# Designing a minibinder against CheW

The target was the chemotaxis protein CheW from Eubacteriales: MENKEIKVLIFKINNQYYATDIKEVERILGYEVPTNLPDSPEFIEGVINHEGNILPVMSIAKKFNIQESDNKKNAKIVVIKEVQNKIGVIVDVVSEVRNIYLKDIEQPPEIISEVSKRYIEGLIKLENKIIIFLNLGKILTDEEREAILN

The starting design was an 84-residue minibinder: SDFNGPLGIAFVKLGDQVVAFVFDKKGEPVYLGQIDYENFAKAIAKALKKMSKEDAEKAIEQLKRIFEEHGLDFEKFLKLLKEQ

Predicted complex (target, then binder):
């Protein structure tokens, strides 16, 4: 277990690095402007057409209340694997895919609520950067899912 | 980190980088990421507007303590916060 590695997708939003287990990622798409979805939460940018299906797209920047980049030149939509109703996540840059030892993933700060513990899995300190390790598949609450999908 | 107040606050430092983890009473993120004084002030101001006056004052005191603990410039932050 201590020698076990996972592959993580490292991505950037503004000046902050995040990572997710690449097993959570179905595909990475080039950014396209979502069609607005009325009455959705602010962090839901809208929907795109992905292979003939409607894909809701969210902004992590808005979810985490950090500055959203004005420049979408290198932006991507990370499509998350779901049993039902896939979701896309807007990121400013996909940086790399990297192997990380499980033992090198540090626990998140203890102040994290039970709700946020679902998706904030830890911290990775790499090359003098703090990377926030997320489970993107669990970032939406059941209430937020309901608001988007029904 | 500070558990005694309306915000849950932890700062994590590596070199010159400071990453903030700030949550409201419901456990929703107020700010998750590297501290940028302007953006941090905007996020905190938004959270303070949702609080009672008493809780907002307690939140500001929480932030003062953790800024000072980490050697950050609380007065610069407070000035930006008041501009929101």
């Amino acid at each position: 277990m201590e020698n076990k590695e996972i592959k993580v997708l490292i991505f950037k939003i503004n000046n902050q690095y995040y990572a997710t287990d690449i097993k959570e990622v179905e595909r990475i798409l080039g950014y396209e402007v979502p069609t607005n979805l009325p009455d959705s939460p602010e962090f839901i940018e809208g929907v795109i057409n992905h292979e003939g299906n409607i894909l809701p797209v969210m902004s992590i920047a808005k979810k985490f209340n950090i500055q959203e980049s004005d420049n979408k030149k290198n932006a991507k939509i990370v499509v998350i694997k779901e049993v039902q109703n896939k979701i896309g996540v807007i990121v400013d840059v996909v940086s790399e895919v990297r192997n990380i030892y499980l033992k090198d993933i540090e626990q998140p700060p203890e102040i994290i609520s039970e709700v946020s513990k679902r998706y904030i899995e830890g911290l990775i300190k790499l090359e003098n950067k703090i990377i926030i390790f997320l489970n993107l598949g669990k970032i939406l609450t059941d209430e937020e899912r309901e608001a988007i999908l029904n | 980190s500070d558990f005694n107040g309306p915000l849950g606050i932890a700062f994590v430092k590596l070199g010159d980088q400071v990453v903030a983890f700030v949550f409201d009473k419901k456990g929703e993120p107020v700010y998750l990421g590297q501290i940028d004084y302007e953006n941090f002030a905007k996020a905190i101001a938004k959270a303070l507007k949702k609080m009672s006056k008493e809780d907002a004052e307690k939140a500001i005191e929480q932030l003062k303590r953790i800024f000072e603990e980490h050697g950050l410039d609380f007065e610069k932050f407070l000035k930006l916060l008041k501009e929101q």

The site on the target included a loop running from P109 to S113, strand residues such as L123 and I130, and a stretch from F64 to Q67. The binder met it mainly with three β-strands and nearby loops. Every structure and binding outcome here was computed rather than measured. Each step changed the binder and was compared with the running best, initially the starting design.

## Step 1: G8Q

Binder G8, in the first strand, only grazed target I111. Replacing it with glutamine was predicted to weaken binding, and the change was dropped.

Q8 barely reached target I111 and I112, while binder F3, V12 and F23 each lost a contact. The added side chain may have disturbed nearby packing without finding a partner of its own.

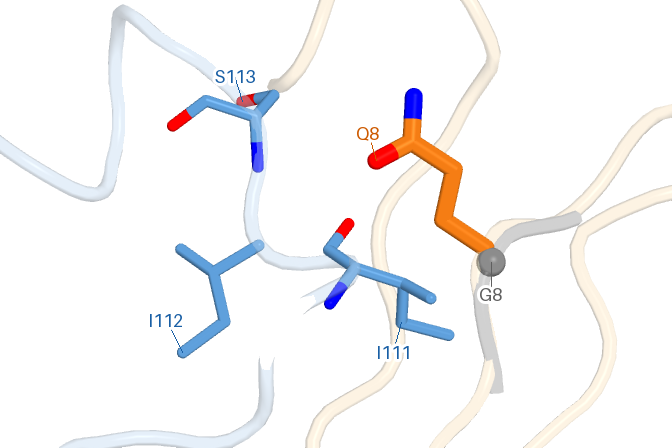
G8Q beside target I111, I112 and S113, with the old side chain gray, the new one orange and target residues blue. These views use one predicted model apiece and draw its polar contacts as dashes; a bond that most other predictions lack is treated as absent in the text.

## Step 2: G15K and P29V

Both changes fell in binder loops. G15 lay just within reach of target N128, while P29 rested on target F64 and hydrogen-bonded through its backbone to N65. The pair was predicted to strengthen binding and became the running best.

K15 now packed against target N128, and V29 kept the proline's contacts. Lysine's long chain may have supplied useful surface, although the two contributions could not be separated.

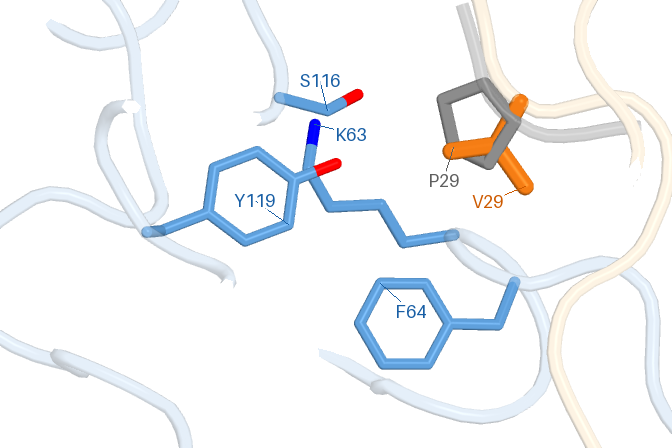
P29V with target K63, F64, S116 and Y119.

## Step 3: L32V

In the third strand, binder L32 packed against target F64, I120 and I132, with hydrogen bonds from its backbone to Y18 and the backbone of F64. Predicted binding strengthened with valine, which was carried forward.

V32 retained only the packing and backbone bond with target F64, so the contacts did not explain the gain. Valine's β-branched shape favors strands and may have steadied this one.

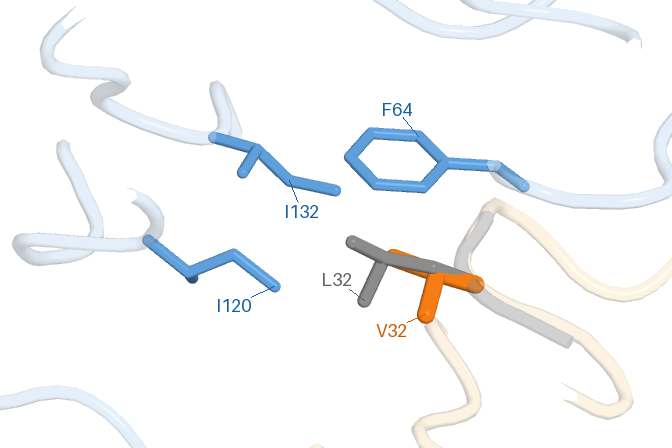
L32V with target F64, I120 and I132.

## Step 4: V12Y and Y31S

Binder V12, in the first strand, sat against target L123 and I130, and Y31, in the third, covered target I66. Together the changes were predicted to weaken binding, and neither was kept.

Y12 reached target P109 and held L123 but lost I130, while S31 hardly touched the target. Either a ring too bulky for one position or a ring missing from the other could have been responsible.

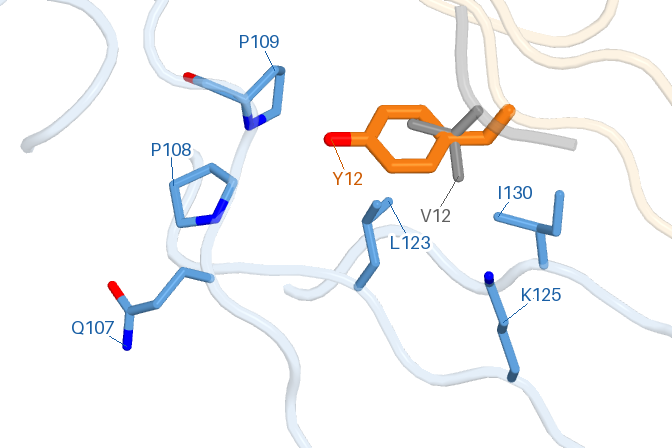
V12Y among target Q107, P108, P109, L123, K125 and I130.

## Step 5: G8T and V19I

Binder G8 still just brushed target I111, and V19, in the second strand, packed on target I130. Weaker binding was predicted for this pair, so the running best stood.

T8 settled against target I111, and I19 added I132. However, binder F21 lost target P109 and F23 lost I111, suggesting that the added bulk rearranged the packing without improving it.

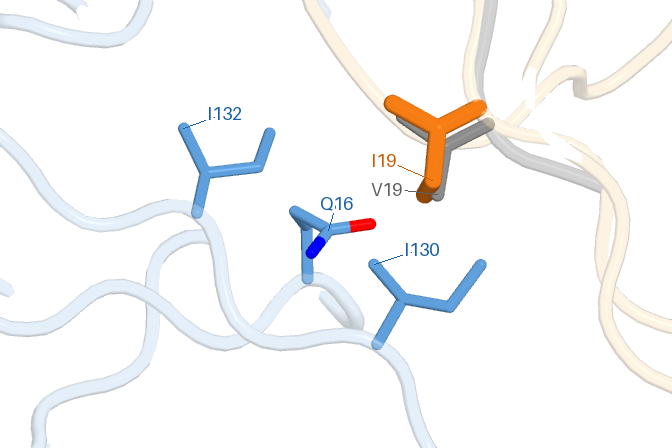
V19I with target Q16, I130 and I132.

## Step 6: V12I, G27V and N39S

Binder V12 contacted target L123 and I130, loop residue G27 skimmed target V115 and K117, and N39, in the first helix, lay against target Q67. The trio was predicted to weaken binding and was set aside.

I12 added target P109, V27 gained packing on V115 and a backbone hydrogen bond to K117, and S39 hydrogen-bonded to Q67. These gains left the result unexplained, though the loop may have needed glycine's flexibility.

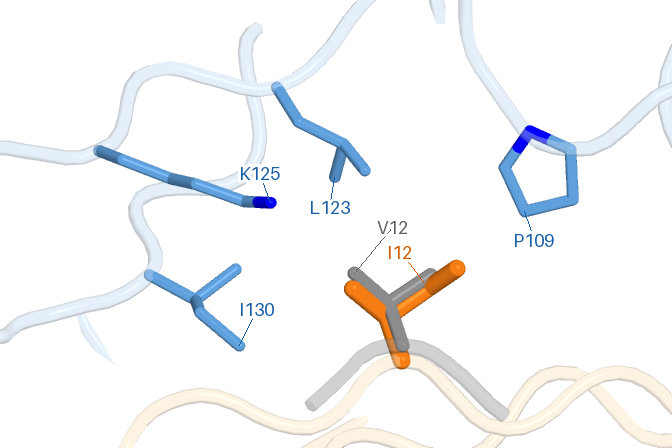
V12I with target P109, L123, K125 and I130.

## Step 7: F3E and K13R

Near the binder's N-terminus, F3 packed against target I111, E114 and V115. K13, in the first strand, scarcely met target K125 and I130. The changes left predicted binding about the same and were not adopted.

E3 held only target I111, and R13 remained peripheral. The ring at position 3 thus appeared dispensable in this design.

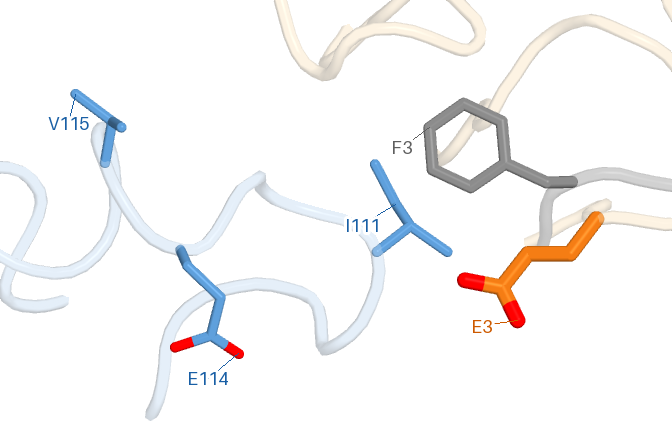
F3E with target I111, E114 and V115.

## Step 8: G8E, A10T and L14I

All three changes lay in the binder's first strand. G8 grazed target I111, A10 touched P109, and L14 spanned K125, N128, K129 and I130. The combination was predicted to weaken binding sharply and was discarded.

E8 made almost no contact, T10 added target I111, and I14 lost N128 and K129. Isoleucine's earlier branching may have shortened its reach, and an unpaired carboxylate near hydrophobic residues may have added a cost.

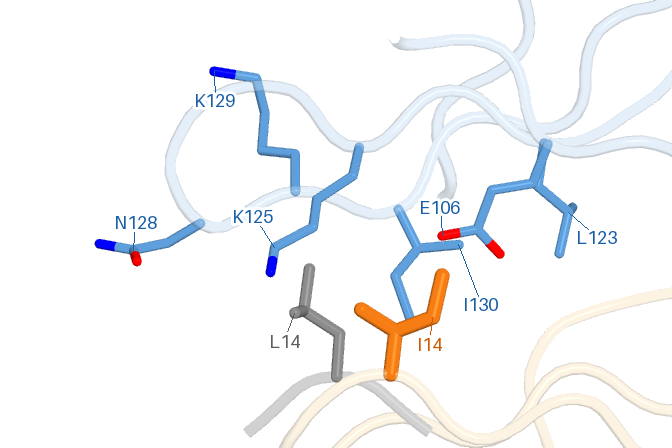
L14I with target E106, L123, K125, N128, K129 and I130.

## Step 9: F3I and V32A

Binder F3 leaned on target I111, E114 and V115, while V32 packed on target F64 and bonded to its backbone. A large weakening of binding was predicted, and the running best stayed in place.

I3 retained only target I111, whereas A32 kept both interactions with F64. Since losing the ring had been tolerated in step 7, suspicion fell on alanine, which buries less surface and favors strands less than valine. That remained an inference.

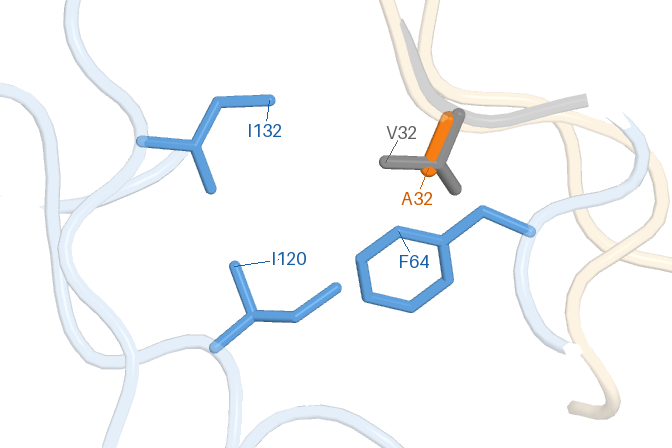
V32A with target F64, I120 and I132.

## Step 10: G8R, F23Y and A43M

Binder G8 barely met target I111. F23, in the second strand, packed on target I111, I112, V115 and K117, and A43, in the first helix, brushed target N65. This set was predicted to strengthen binding and became the running best.

R8 packed on target I111 and hydrogen-bonded to the backbones of I111 and I112. Y23 lay against I111, I112, S113 and S116 and hydrogen-bonded to S116, while M43 packed on N65. Arginine and tyrosine both combine packing surface with polar tips, which plausibly suited a loop offering hydrophobic side chains and exposed backbone. No single change could be credited.

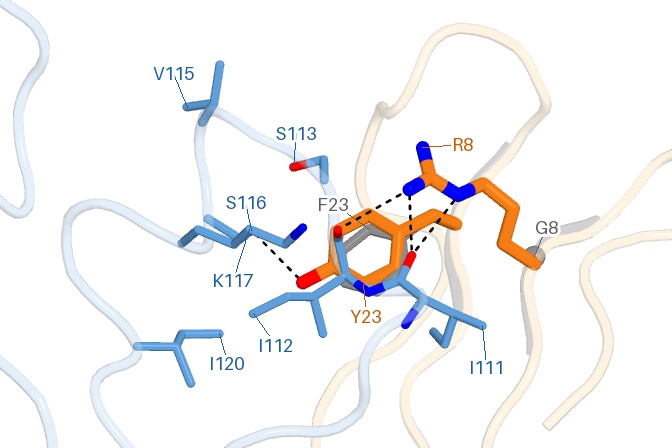
F23Y and G8R with target I111, I112, S113, V115, S116, K117 and I120.

## Step 11: R8I and V30T

Binder R8 gripped the target backbone at I111 and I112, and V30, in the third strand, made a backbone hydrogen bond to target N65. The changes were predicted to weaken binding greatly and were dropped.

T30 preserved its bond. I8 packed on target I111 and V115, but its side chain could not form hydrogen bonds, and binder F3 and A10 lost I111. Hydrophobic contact alone seemed a poor substitute for arginine, though T30 may have contributed.

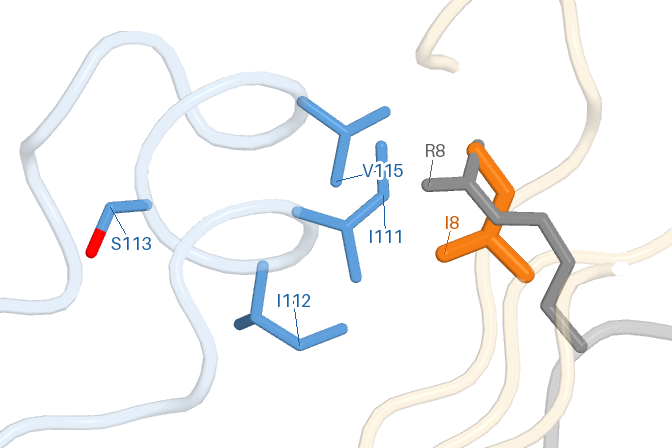
R8I with target I111, I112, S113 and V115.

## Step 12: L14F and G27A

Binder L14 lay across target K125, N128, K129 and I130, while the backbone of G27 hydrogen-bonded to target S113. Binding was predicted to weaken, so neither change was retained.

F14 added target E127, but A27 traded the S113 bond for packing on V115, and binder R8 lost its bond to I111. As in step 6, a side chain at position 27 may have constrained the loop.

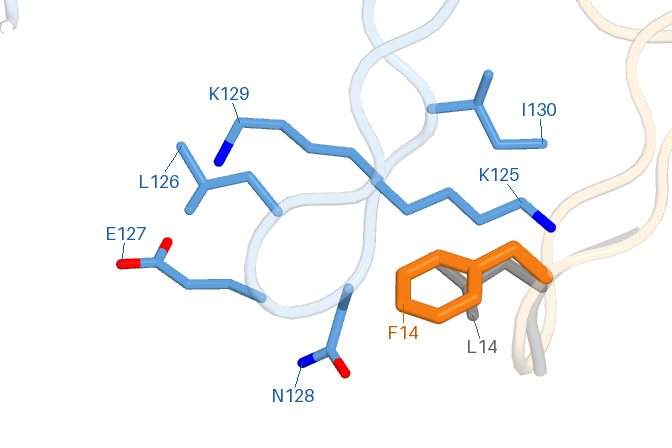
L14F with target K125, L126, E127, N128, K129 and I130.

## Step 13: S1A and F21Y

The binder's terminal S1 just touched target I111, and F21, in the second strand, nestled against target P109, I112 and L123. Much weaker binding was predicted, and the pair was abandoned.

A1 packed on target I111, while Y21 lost L123. The likelier cause was a hydroxyl entering hydrophobic surroundings without a partner, unlike that of Y23, which had target S116.

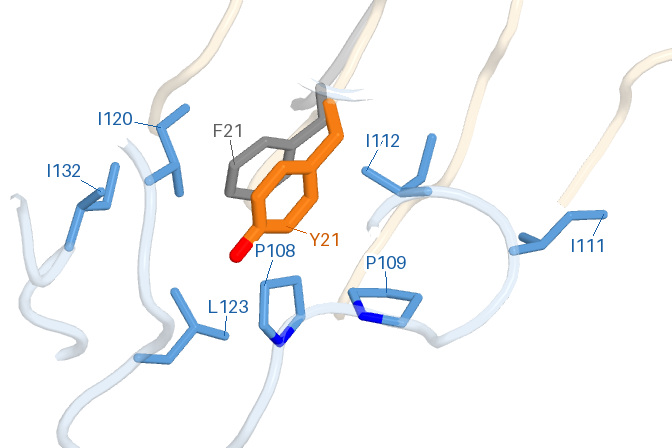
F21Y with target P108, P109, I111, I112, I120, L123 and I132.

## Step 14: R8K, K15D and Q17L

Binder R8 bonded to the target backbone at I111 and I112, and K15 packed on N128. Q17, in the second strand, touched target K129 and bonded to the backbones of N128 and I130. These changes were predicted to weaken binding severely and were not kept.

The binder shifted on the target. K8 had no stable contact, and L17 packed on target N128, K129 and I130 without hydrogen bonds. A new salt bridge from D15 to target K125 apparently could not offset the loss of both polar anchors.

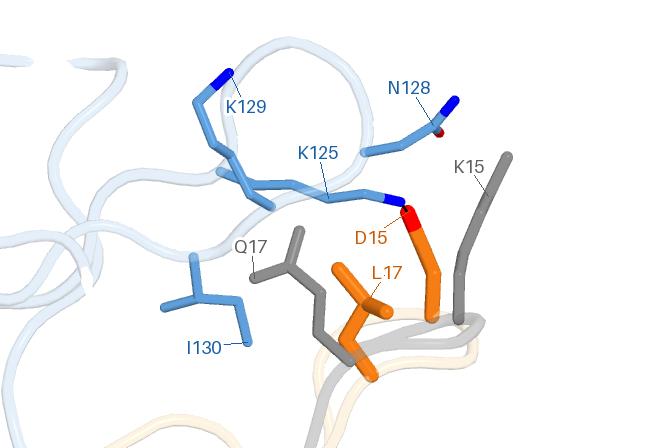
Q17L and K15D with target K125, N128, K129 and I130, the old binder overlaid on the new pose.

## Step 15: K13R, L14K and Y31P

Binder K13 grazed target I130, L14 covered K125 and N128 through I130, and Y31 rested on I66. Predicted binding weakened drastically, leaving the running best unchanged.

No reliable bound arrangement emerged, so new contacts could not be read. K14 would bring positive charge near target K125 and K129, and proline could distort the third strand. K13R, tolerated in step 7, was the least likely cause.

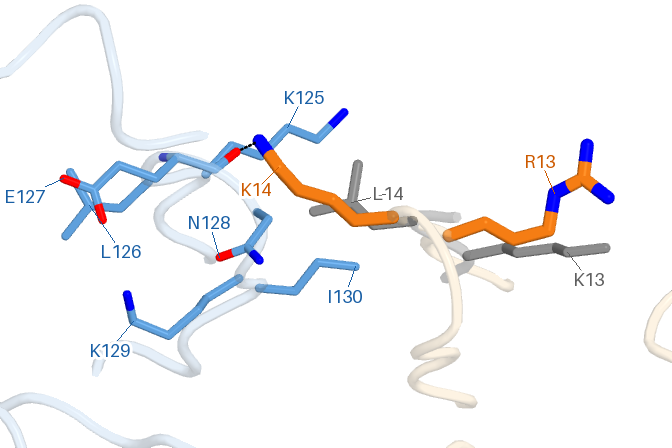
L14K and K13R with target K125, L126, E127, N128, K129 and I130.

## Step 16: K15T

Binder K15 packed against target N128. Threonine in its place was predicted to weaken binding and was not adopted.

T15 still touched target N128, but distant binder R8 lost its hold on I111 and turned to E114 and V115. This single change supported lysine at position 15, although the local contacts did not show why.

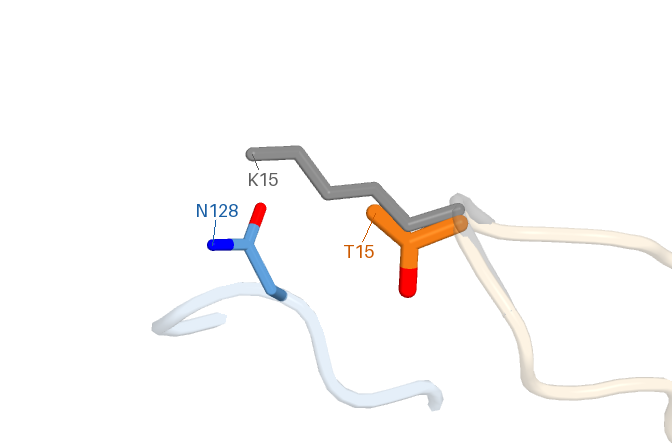
K15T beside target N128.

## The resulting design

The overall best came from step 10 and carried G8R, G15K, F23Y, P29V, L32V and A43M. It was predicted to bind far more strongly than the start, with a confidently modelled interface.

Its sequence was: SDFNGPLRIAFVKLKDQVVAFVYDKKGEVVYVGQIDYENFAKMIAKALKKMSKEDAEKAIEQLKRIFEEHGLDFEKFLKLLKEQ

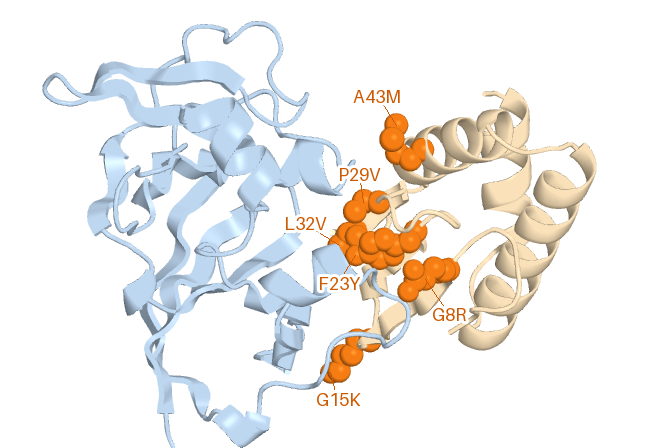
The whole final complex, with the target pale blue, the binder pale orange and side chains that differ from the start as orange spheres.

## What the target wants from a binder

The predictions favored a hydrophobic center, with binder A10, V12, V19 and F21 covering target P109, I112, L123 and I130. Hydrogen bonds flanked it: binder R8 and Q17 reached the target backbone, Y23 met S116, and G27 met S113. Near target N128, leucine at binder position 14 and lysine at 15 were preferred. Along target F64 to I66, the favored binder offered backbone hydrogen bonds from V29, V30 and V32, a ring at 31 and methionine at 43.

The predictions argued against enlarging binder positions 12 and 27, adding a hydroxyl at 21, placing lysine at 14 or proline at 31, shrinking 32 to alanine, and removing the hydrogen bonds at 8 and 17. Most of these lessons came from grouped changes and remained inferences; only valine over leucine at 32, lysine over threonine at 15 and glycine over glutamine at 8 were tested alone.